Engineer: Which surface does this nanobody cover? Its target is a MarR family winged helix-turn-helix transcriptional regulator from Bacillales.

Target: MDLFESHGFLVNRLAHLMANELERRFKVHGITPSQWSVLAVLWQHEGIAQVELQQRLRLEGATVTGILQRMEKSGLIQRQVDKADKRVQLVYLTDRGKNLKGILIPEARAVNEMALQGFTKDERTFFMRLLTRALQNLNF

Starting nanobody: EVQLVESGGGVVQPGGSLRLSCVASRINISDLNMAWYRQTPGNQRDWLATILVEDIEVYADSVKGRFTVSRDNAKNTVYLQMNSLRPEDTALYYCRDMFLQYWGQGTLVTVSS

Here is the predicted structure of the unmutated complex.
């Protein structure tokens, strides 16, 4: 098997190219890839404990703490003590953090459209189905 | 805290049907890819079906054509319609967001004569 023509190599290469384009677009708005990852989780579920955010992002606590500190200084998030367990800090979006969804999601969609240019609707649906099956085969 | 509560399990004869429900709280399923799994004692959980945010349905070969996944975003609920049930479908059934690591107690389905 030619490693440079394997499914794994091609998927990994595609992921890197898409991530690079996304980073380029987010830089215009002052958002790093790591901040985007945190925002993506918070847009789905704010009021989340830092440890849960670490688990979803598969990042170490010190790394997440640093990201959150920078986001807080930039006015994107606030942290509040959990009234049910005062040892836990919950992470919330500010209004600015919430409003970034309407700015950044279209950029992410534009990168997807670049990668899928010329695909028919059926090809897009089939591609998504195949990706989902492969991910589920590896999601133990 | 986020909760996913499965229900609708029970005892049914071979060839029968059941509809399982998964009600979510404190998380909005309309933005999530939701999946169904099942587990028999002593085995790992088996993936059955996924419904993506855009309502694209993906099935494991073992259930394709017999099971249908769907969602009602207004009720924050995911469904699994199970038809043509067989004894080997006897298991504890779970729903799950593909991204999150939450597992509930599940709902038991027993298919026996």
């Amino acid at each position: 098997m030619d490693l440079f023509e394997s499914h794994g190599f091609l998927v990994n290469r595609l992921a890197h190219l898409m991530a690079n384009e996304l980073e380029r677009r987010f830089k215009v708005h002052g958002i790093t890839p790591s901040q985007w990852s945190v925002l993506a989780v918070l847009w789905q579920h704010e009021g989340i404990a830092q440890v849960e955010l670490q688990q979803r992002l598969r990042l170490e606590g010190a790394t997440v703490t640093g990201i959150l500190q920078r986001m807080e200084k930039s006015g994107l998030i606030q942290r509040q003590v959990d009234k049910a367990d005062k040892r836990v800090q919950l992470v919330y979006l500010t209004d600015r953090g919430k409003n970034l969804k309407g700015i950044l999601i279209p950029e992410a969609r534009a990168v997807n459209e670049m990668a899928l240019q010329g695909f028919t609707k059926d090809e897009r649906t089939f591609f998504m189905r195949l990706l989902t099956r492969a991910l589920q085969n590896l999601n133990f | 805290e986020v909760q996913l509560v499965e229900s609708g399990g029970g005892v049914v004869q071979p060839g029968g049907s059941l509809r399982l429900s998964c009600v979510a709280s404190r998380i909005n399923i309309s933005d999530l890819n939701m999946a169904w799994y099942r587990q028999t004692p002593g085995n790992q959980r088996d993936w059955l079906a996924t419904i993506l945010v855009e309502d694209i349905e993906v099935y494991a070969d073992s259930v394709k054509g017999r099971f249908t996944v769907s969602r009602d975003n207004a009720k924050n609920t995911v469904y699994l319609q199970m038809n043509s049930l067989r004894p080997e479908d006897t298991a504890l059934y779970y729903c799950r967001d593909m991204f999150l690591q939450y597992w509930g107690q599940g709902t038991l389905v027993t298919v026996s004569s």

Analyst: It covers two largely helical patches on the target, one around Gln44, His45 and Arg56, the other from Thr125 to Gln136. Every structure and binding verdict here comes from prediction, not measurement.

Engineer: With the starting design as the incumbent, how does CDR3 take leucine in place of Met98 and lysine in place of Leu100?

Analyst: That variant underperforms in silico. Met98 rests against the target's Gln136, and Leu100 against its Arg56. The variant has no reliable pose, so its new contacts are unknown.

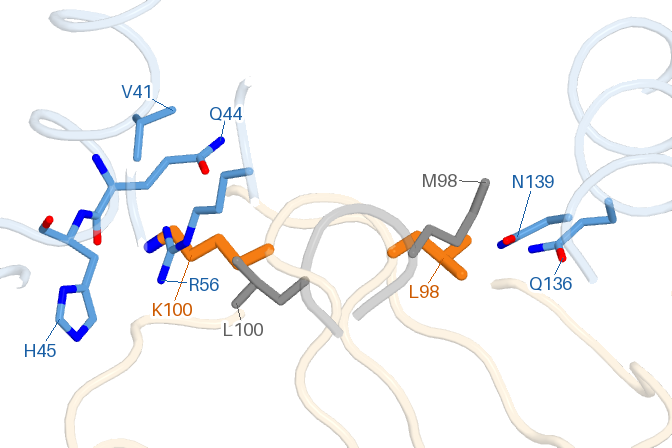
Leucine in place of Met98 and lysine in place of Leu100, overlaid on the incumbent's pose, with old side chains gray, new ones orange and target residues, including Arg56 and Gln136, blue. Dashes in these pictures mark polar contacts in a single prediction; the description keeps to bonds found in a majority of the models.

Engineer: What about aspartate in place of Ile27, valine in place of Leu52 and proline in place of Leu100, one in each CDR?

Analyst: It scores below the incumbent. The original side chains meet the target's His45, Met128 and Arg56, respectively. Losing hydrophobic surface may hurt, but there is no dependable pose to show it.

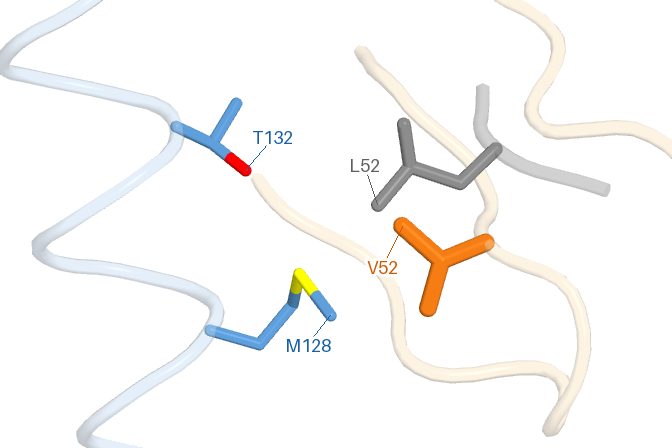
Valine in place of Leu52, beside target Met128 and Thr132.

Engineer: And proline in place of Ala35 in CDR1, with arginine in place of Ile56 and lysine in place of Glu57 in CDR2?

Analyst: The combination underperforms in silico, and its placement is uncertain. In the incumbent, Ala35 grazes target Gln136, Ile56 lies across target Thr125, Met128 and Arg129, and Glu57 makes a backbone hydrogen bond to that arginine. Added positive charge might be unwelcome there, though proline could also disturb the fold.

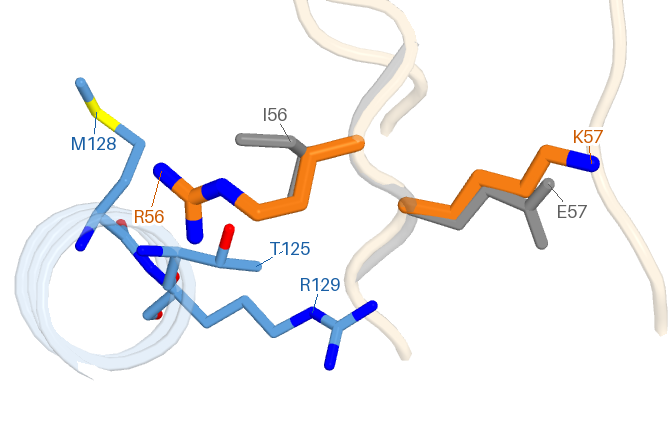
Arginine in place of Ile56 and lysine in place of Glu57, overlaid near target Thr125, Met128 and Arg129.

Engineer: What does arginine in place of Leu100 do alone?

Analyst: It scores below the incumbent, with no trustworthy pose. Leucine's shape may suit the hydrocarbon stretch of target Arg56, while arginine or lysine would also bring like charges together.

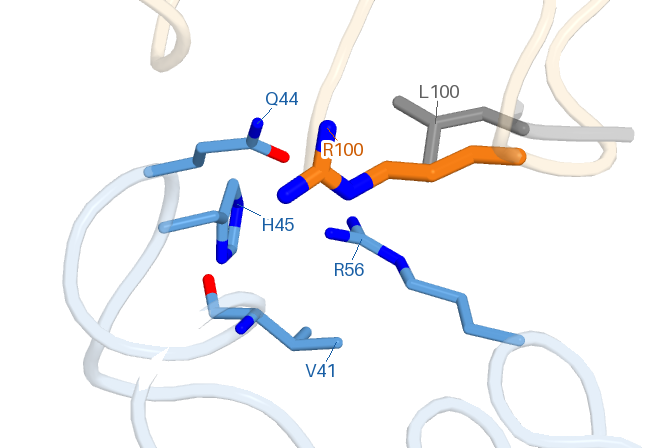
Arginine in place of Leu100, overlaid near target Val41 and Arg56.

Engineer: How about lysine in place of Ile56, tryptophan in place of Phe99 and isoleucine in place of Leu100?

Analyst: This variant underperforms in silico too. It alters CDR2's hydrophobic contact and two CDR3 residues beside target Arg56, which Phe99 only brushes. Its pose is unresolved, and the effects cannot be separated.

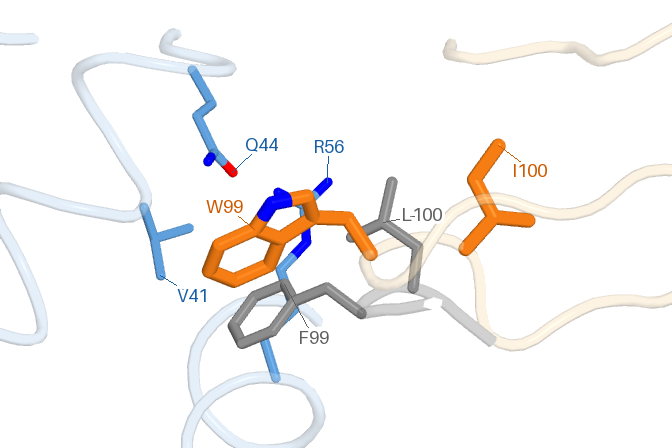
Tryptophan in place of Phe99 and isoleucine in place of Leu100, overlaid near target Val41, Gln44 and Arg56.

Engineer: And leucine in place of Asp31, in CDR1?

Analyst: Leucine scores below aspartate. Asp31 hydrogen-bonds to target Gln44 through its backbone, which leucine could also do, so that contact does not explain the result. No reliable new pose emerges.

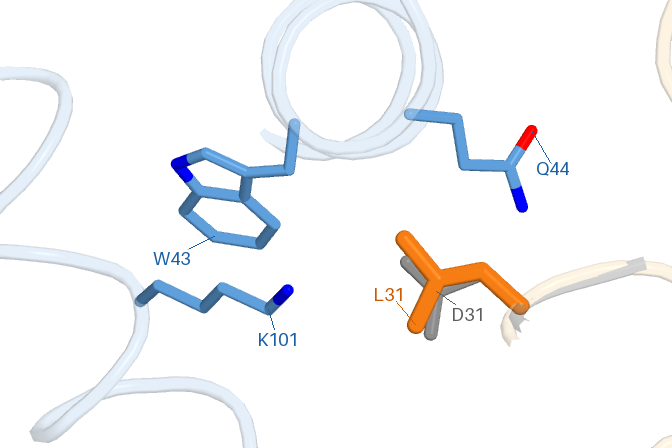
Leucine in place of Asp31, overlaid near target Trp43, Gln44 and Lys101.

Engineer: What comes of asparagine in place of Ile27, with glycine in place of Gln101 in CDR3?

Analyst: The pair far outperforms the incumbent in silico, and both replacements carry forward. Binder position 27 trades packing against target His45 for a graze of Gln44, and position 101 shifts its faint contact from target Arg58 to Arg56.

Elsewhere, binder Asp31 gains a salt bridge to target Lys101. The target's Phe140 gains packing from binder Met98 and a hydrogen bond to its backbone from binder Arg96, while binder Thr50 loses its hydrogen bond to target Gln136. Glycine's flexibility might let the loops settle differently, but neither replacement is isolated.

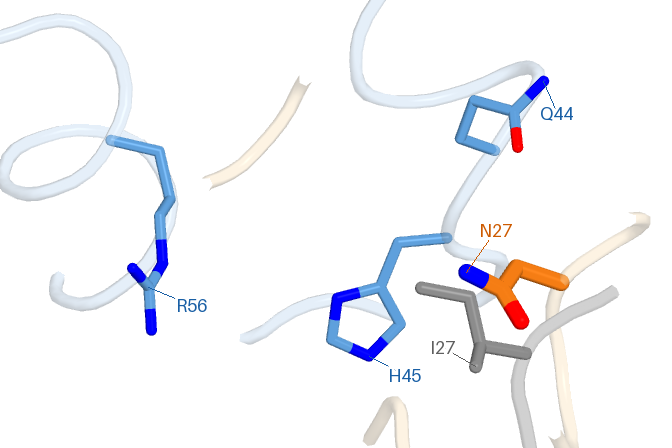
Asparagine in place of Ile27, with target Gln44, His45 and Arg56.

Engineer: What about glutamate in place of Tyr59 in CDR2 and threonine in place of Tyr102 in CDR3?

Analyst: That scores below the new incumbent. Tyr102 hydrogen-bonds to target Glu52 and lies against both it and Arg56, whereas threonine merely skims Arg56. Glu59 loses a faint contact with target Arg133. Losing the Tyr102 ring seems the likelier cost, even though binder Leu100 gains packing against target Gln44.

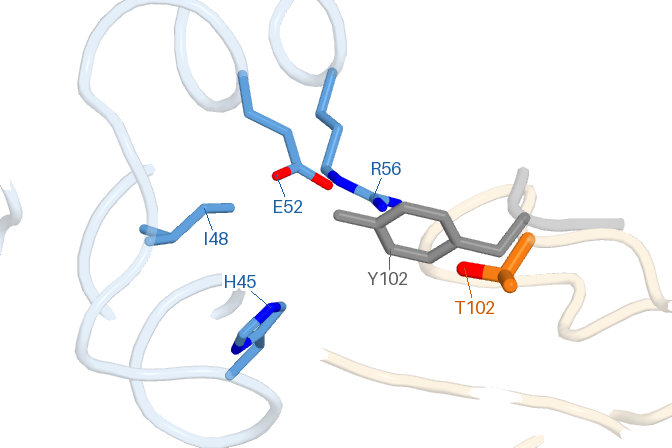
Threonine in place of Tyr102, with target His45, Ile48, Glu52 and Arg56.

Engineer: And serine in place of Tyr59 alone?

Analyst: It scores about level with the incumbent, which stays. The light touch on target Arg133 disappears, as does packing of binder Thr50 and Ile56 against target Thr132 and Met128, respectively. Tyr59 appears to contribute little.

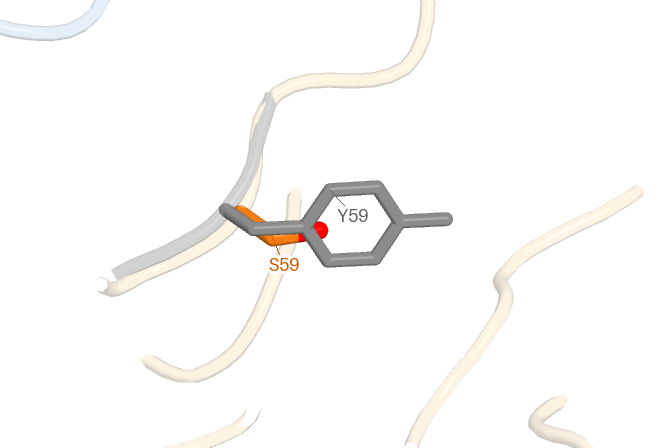
Serine in place of Tyr59, with no target residue near enough to draw.

Engineer: How does glutamate in place of Asp31 fare?

Analyst: It outperforms the incumbent in silico and is kept. Glu31 retains the salt bridge to target Lys101 and adds a hydrogen bond to target Gln44. Its extra methylene plausibly helps it reach both partners, with bonds that leucine's side chain cannot make.

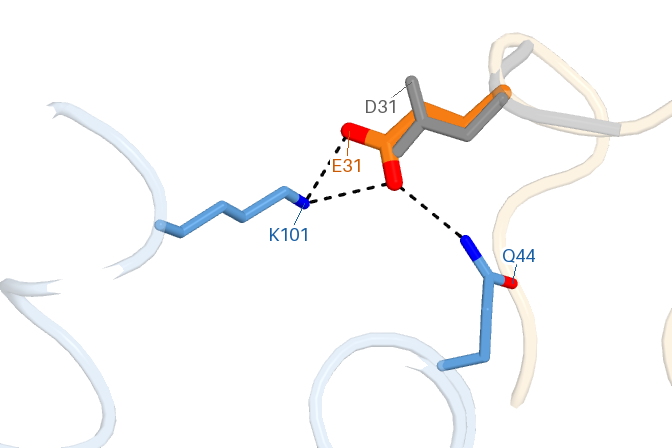
Glutamate in place of Asp31, with target Gln44 and Lys101.

Engineer: What of leucine in place of Glu31, asparagine in place of Glu57 and leucine in place of Phe99?

Analyst: Together they score far below the incumbent, with no dependable pose. They remove the acid paired with target Lys101 and the ring now lying against target Ala40 and Gln44, and alter the residue whose backbone bonds to target Arg129. Any of these could contribute.

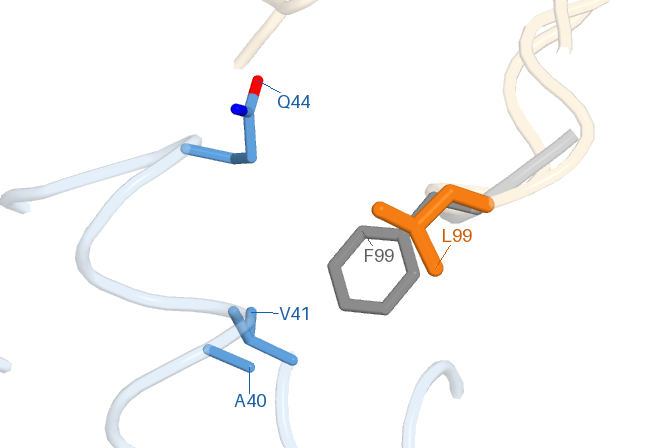
Leucine in place of Phe99, overlaid near target Ala40, Val41 and Gln44.

Engineer: And threonine in place of Asn28, in CDR1?

Analyst: The variant underperforms in silico. Asn28's backbone hydrogen bond to target Gln44 fades to a glancing contact, although binder Tyr102 gains a hydrogen bond to target His45. With these neighbors, branched threonine may shift the backbone.

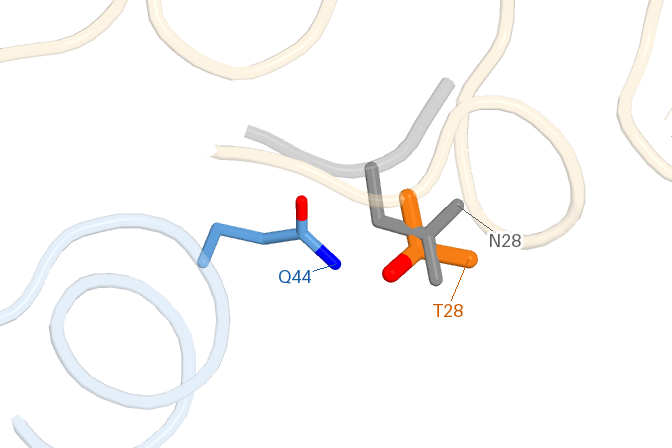
Threonine in place of Asn28, beside target Gln44.

Engineer: What about lysine in place of Ile56 by itself?

Analyst: It scores far below the incumbent and cannot be placed reliably. Isoleucine fits against target Thr125, Met128 and Arg129. A long, positive side chain probably suits that methionine and arginine poorly, consistent with both earlier variants carrying a charge here.

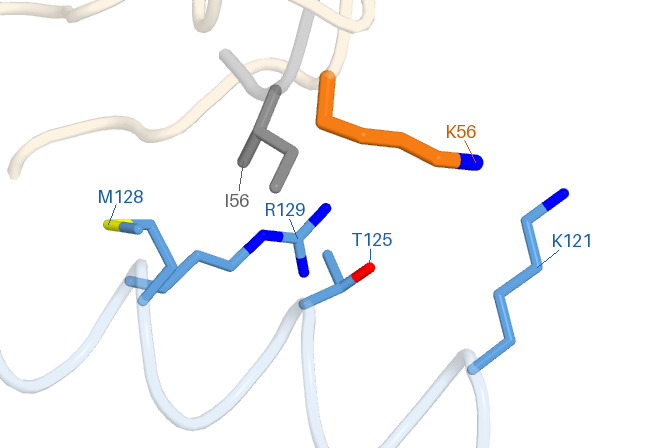
Lysine in place of Ile56, with target Lys121, Thr125, Met128 and Arg129.

Engineer: How does CDR1 take glutamine in place of Arg26, isoleucine in place of Asn27 and threonine in place of Asn28?

Analyst: This variant scores above the incumbent and succeeds it. Gln26 still brushes target Gln44 and His45 but no longer Glu46, and Ile27 grazes Gln44 as asparagine does. Here Thr28 keeps the backbone hydrogen bond to Gln44 that it loses alone. Its effect seems to depend on its neighbors, and the contacts do not explain the gain.

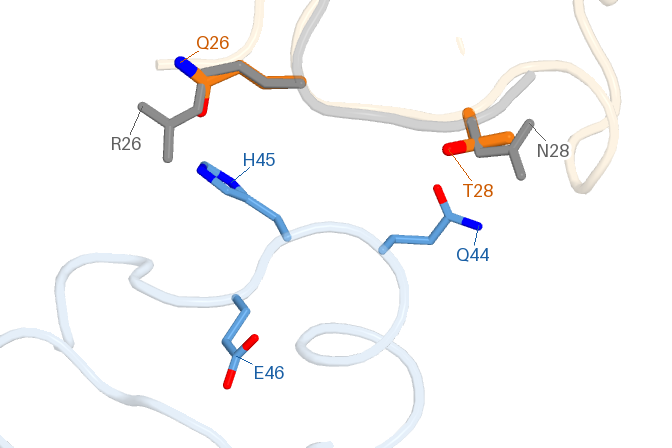
Glutamine in place of Arg26 and threonine in place of Asn28, with target Gln44, His45 and Glu46.

Engineer: And isoleucine in place of Leu32, in the same loop?

Analyst: The two score about the same, so leucine stays. Both lie against target Gln44, which apparently tolerates either branching pattern.

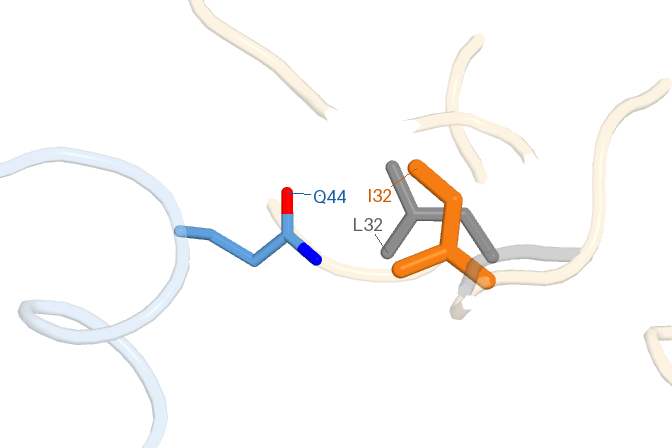
Isoleucine in place of Leu32, beside target Gln44.

Engineer: Which design leads overall?

Analyst: The one carrying Gln26, Thr28, Glu31 and Gly101, with its original Ile27 restored. It scores far above the start, and its predicted interface is moderately confident.

Final nanobody: EVQLVESGGGVVQPGGSLRLSCVASQITISELNMAWYRQTPGNQRDWLATILVEDIEVYADSVKGRFTVSRDNAKNTVYLQMNSLRPEDTALYYCRDMFLGYWGQGTLVTVSS

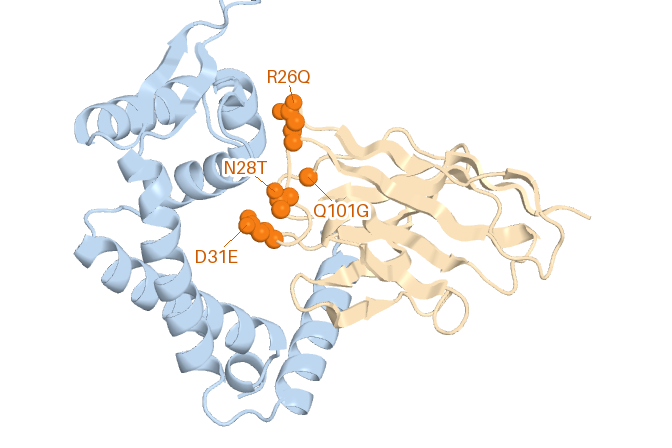
The whole final complex, with the target pale blue, the binder pale orange and side chains that differ from the start as orange spheres.

Engineer: What does this target want from a binder?

Analyst: The predictions favor glutamate at binder position 31, reaching target Gln44 and Lys101, and a CDR1 whose backbone at 28 bonds to Gln44. They favor hydrophobic Ile56 against target Thr125, Met128 and Arg129, flanked by binder Leu52 and Val58. In CDR3, the favored design has aromatic Phe99 and Tyr102, aliphatic Leu100 and small Gly101, with Arg96 and Met98 holding target Phe140, though only Leu100 is varied alone. Binder positions 32 and 59 show some tolerance. The predictions argue against positive charge at binder 56 or 100, leucine at 31, and judging a CDR1 replacement apart from its neighbors.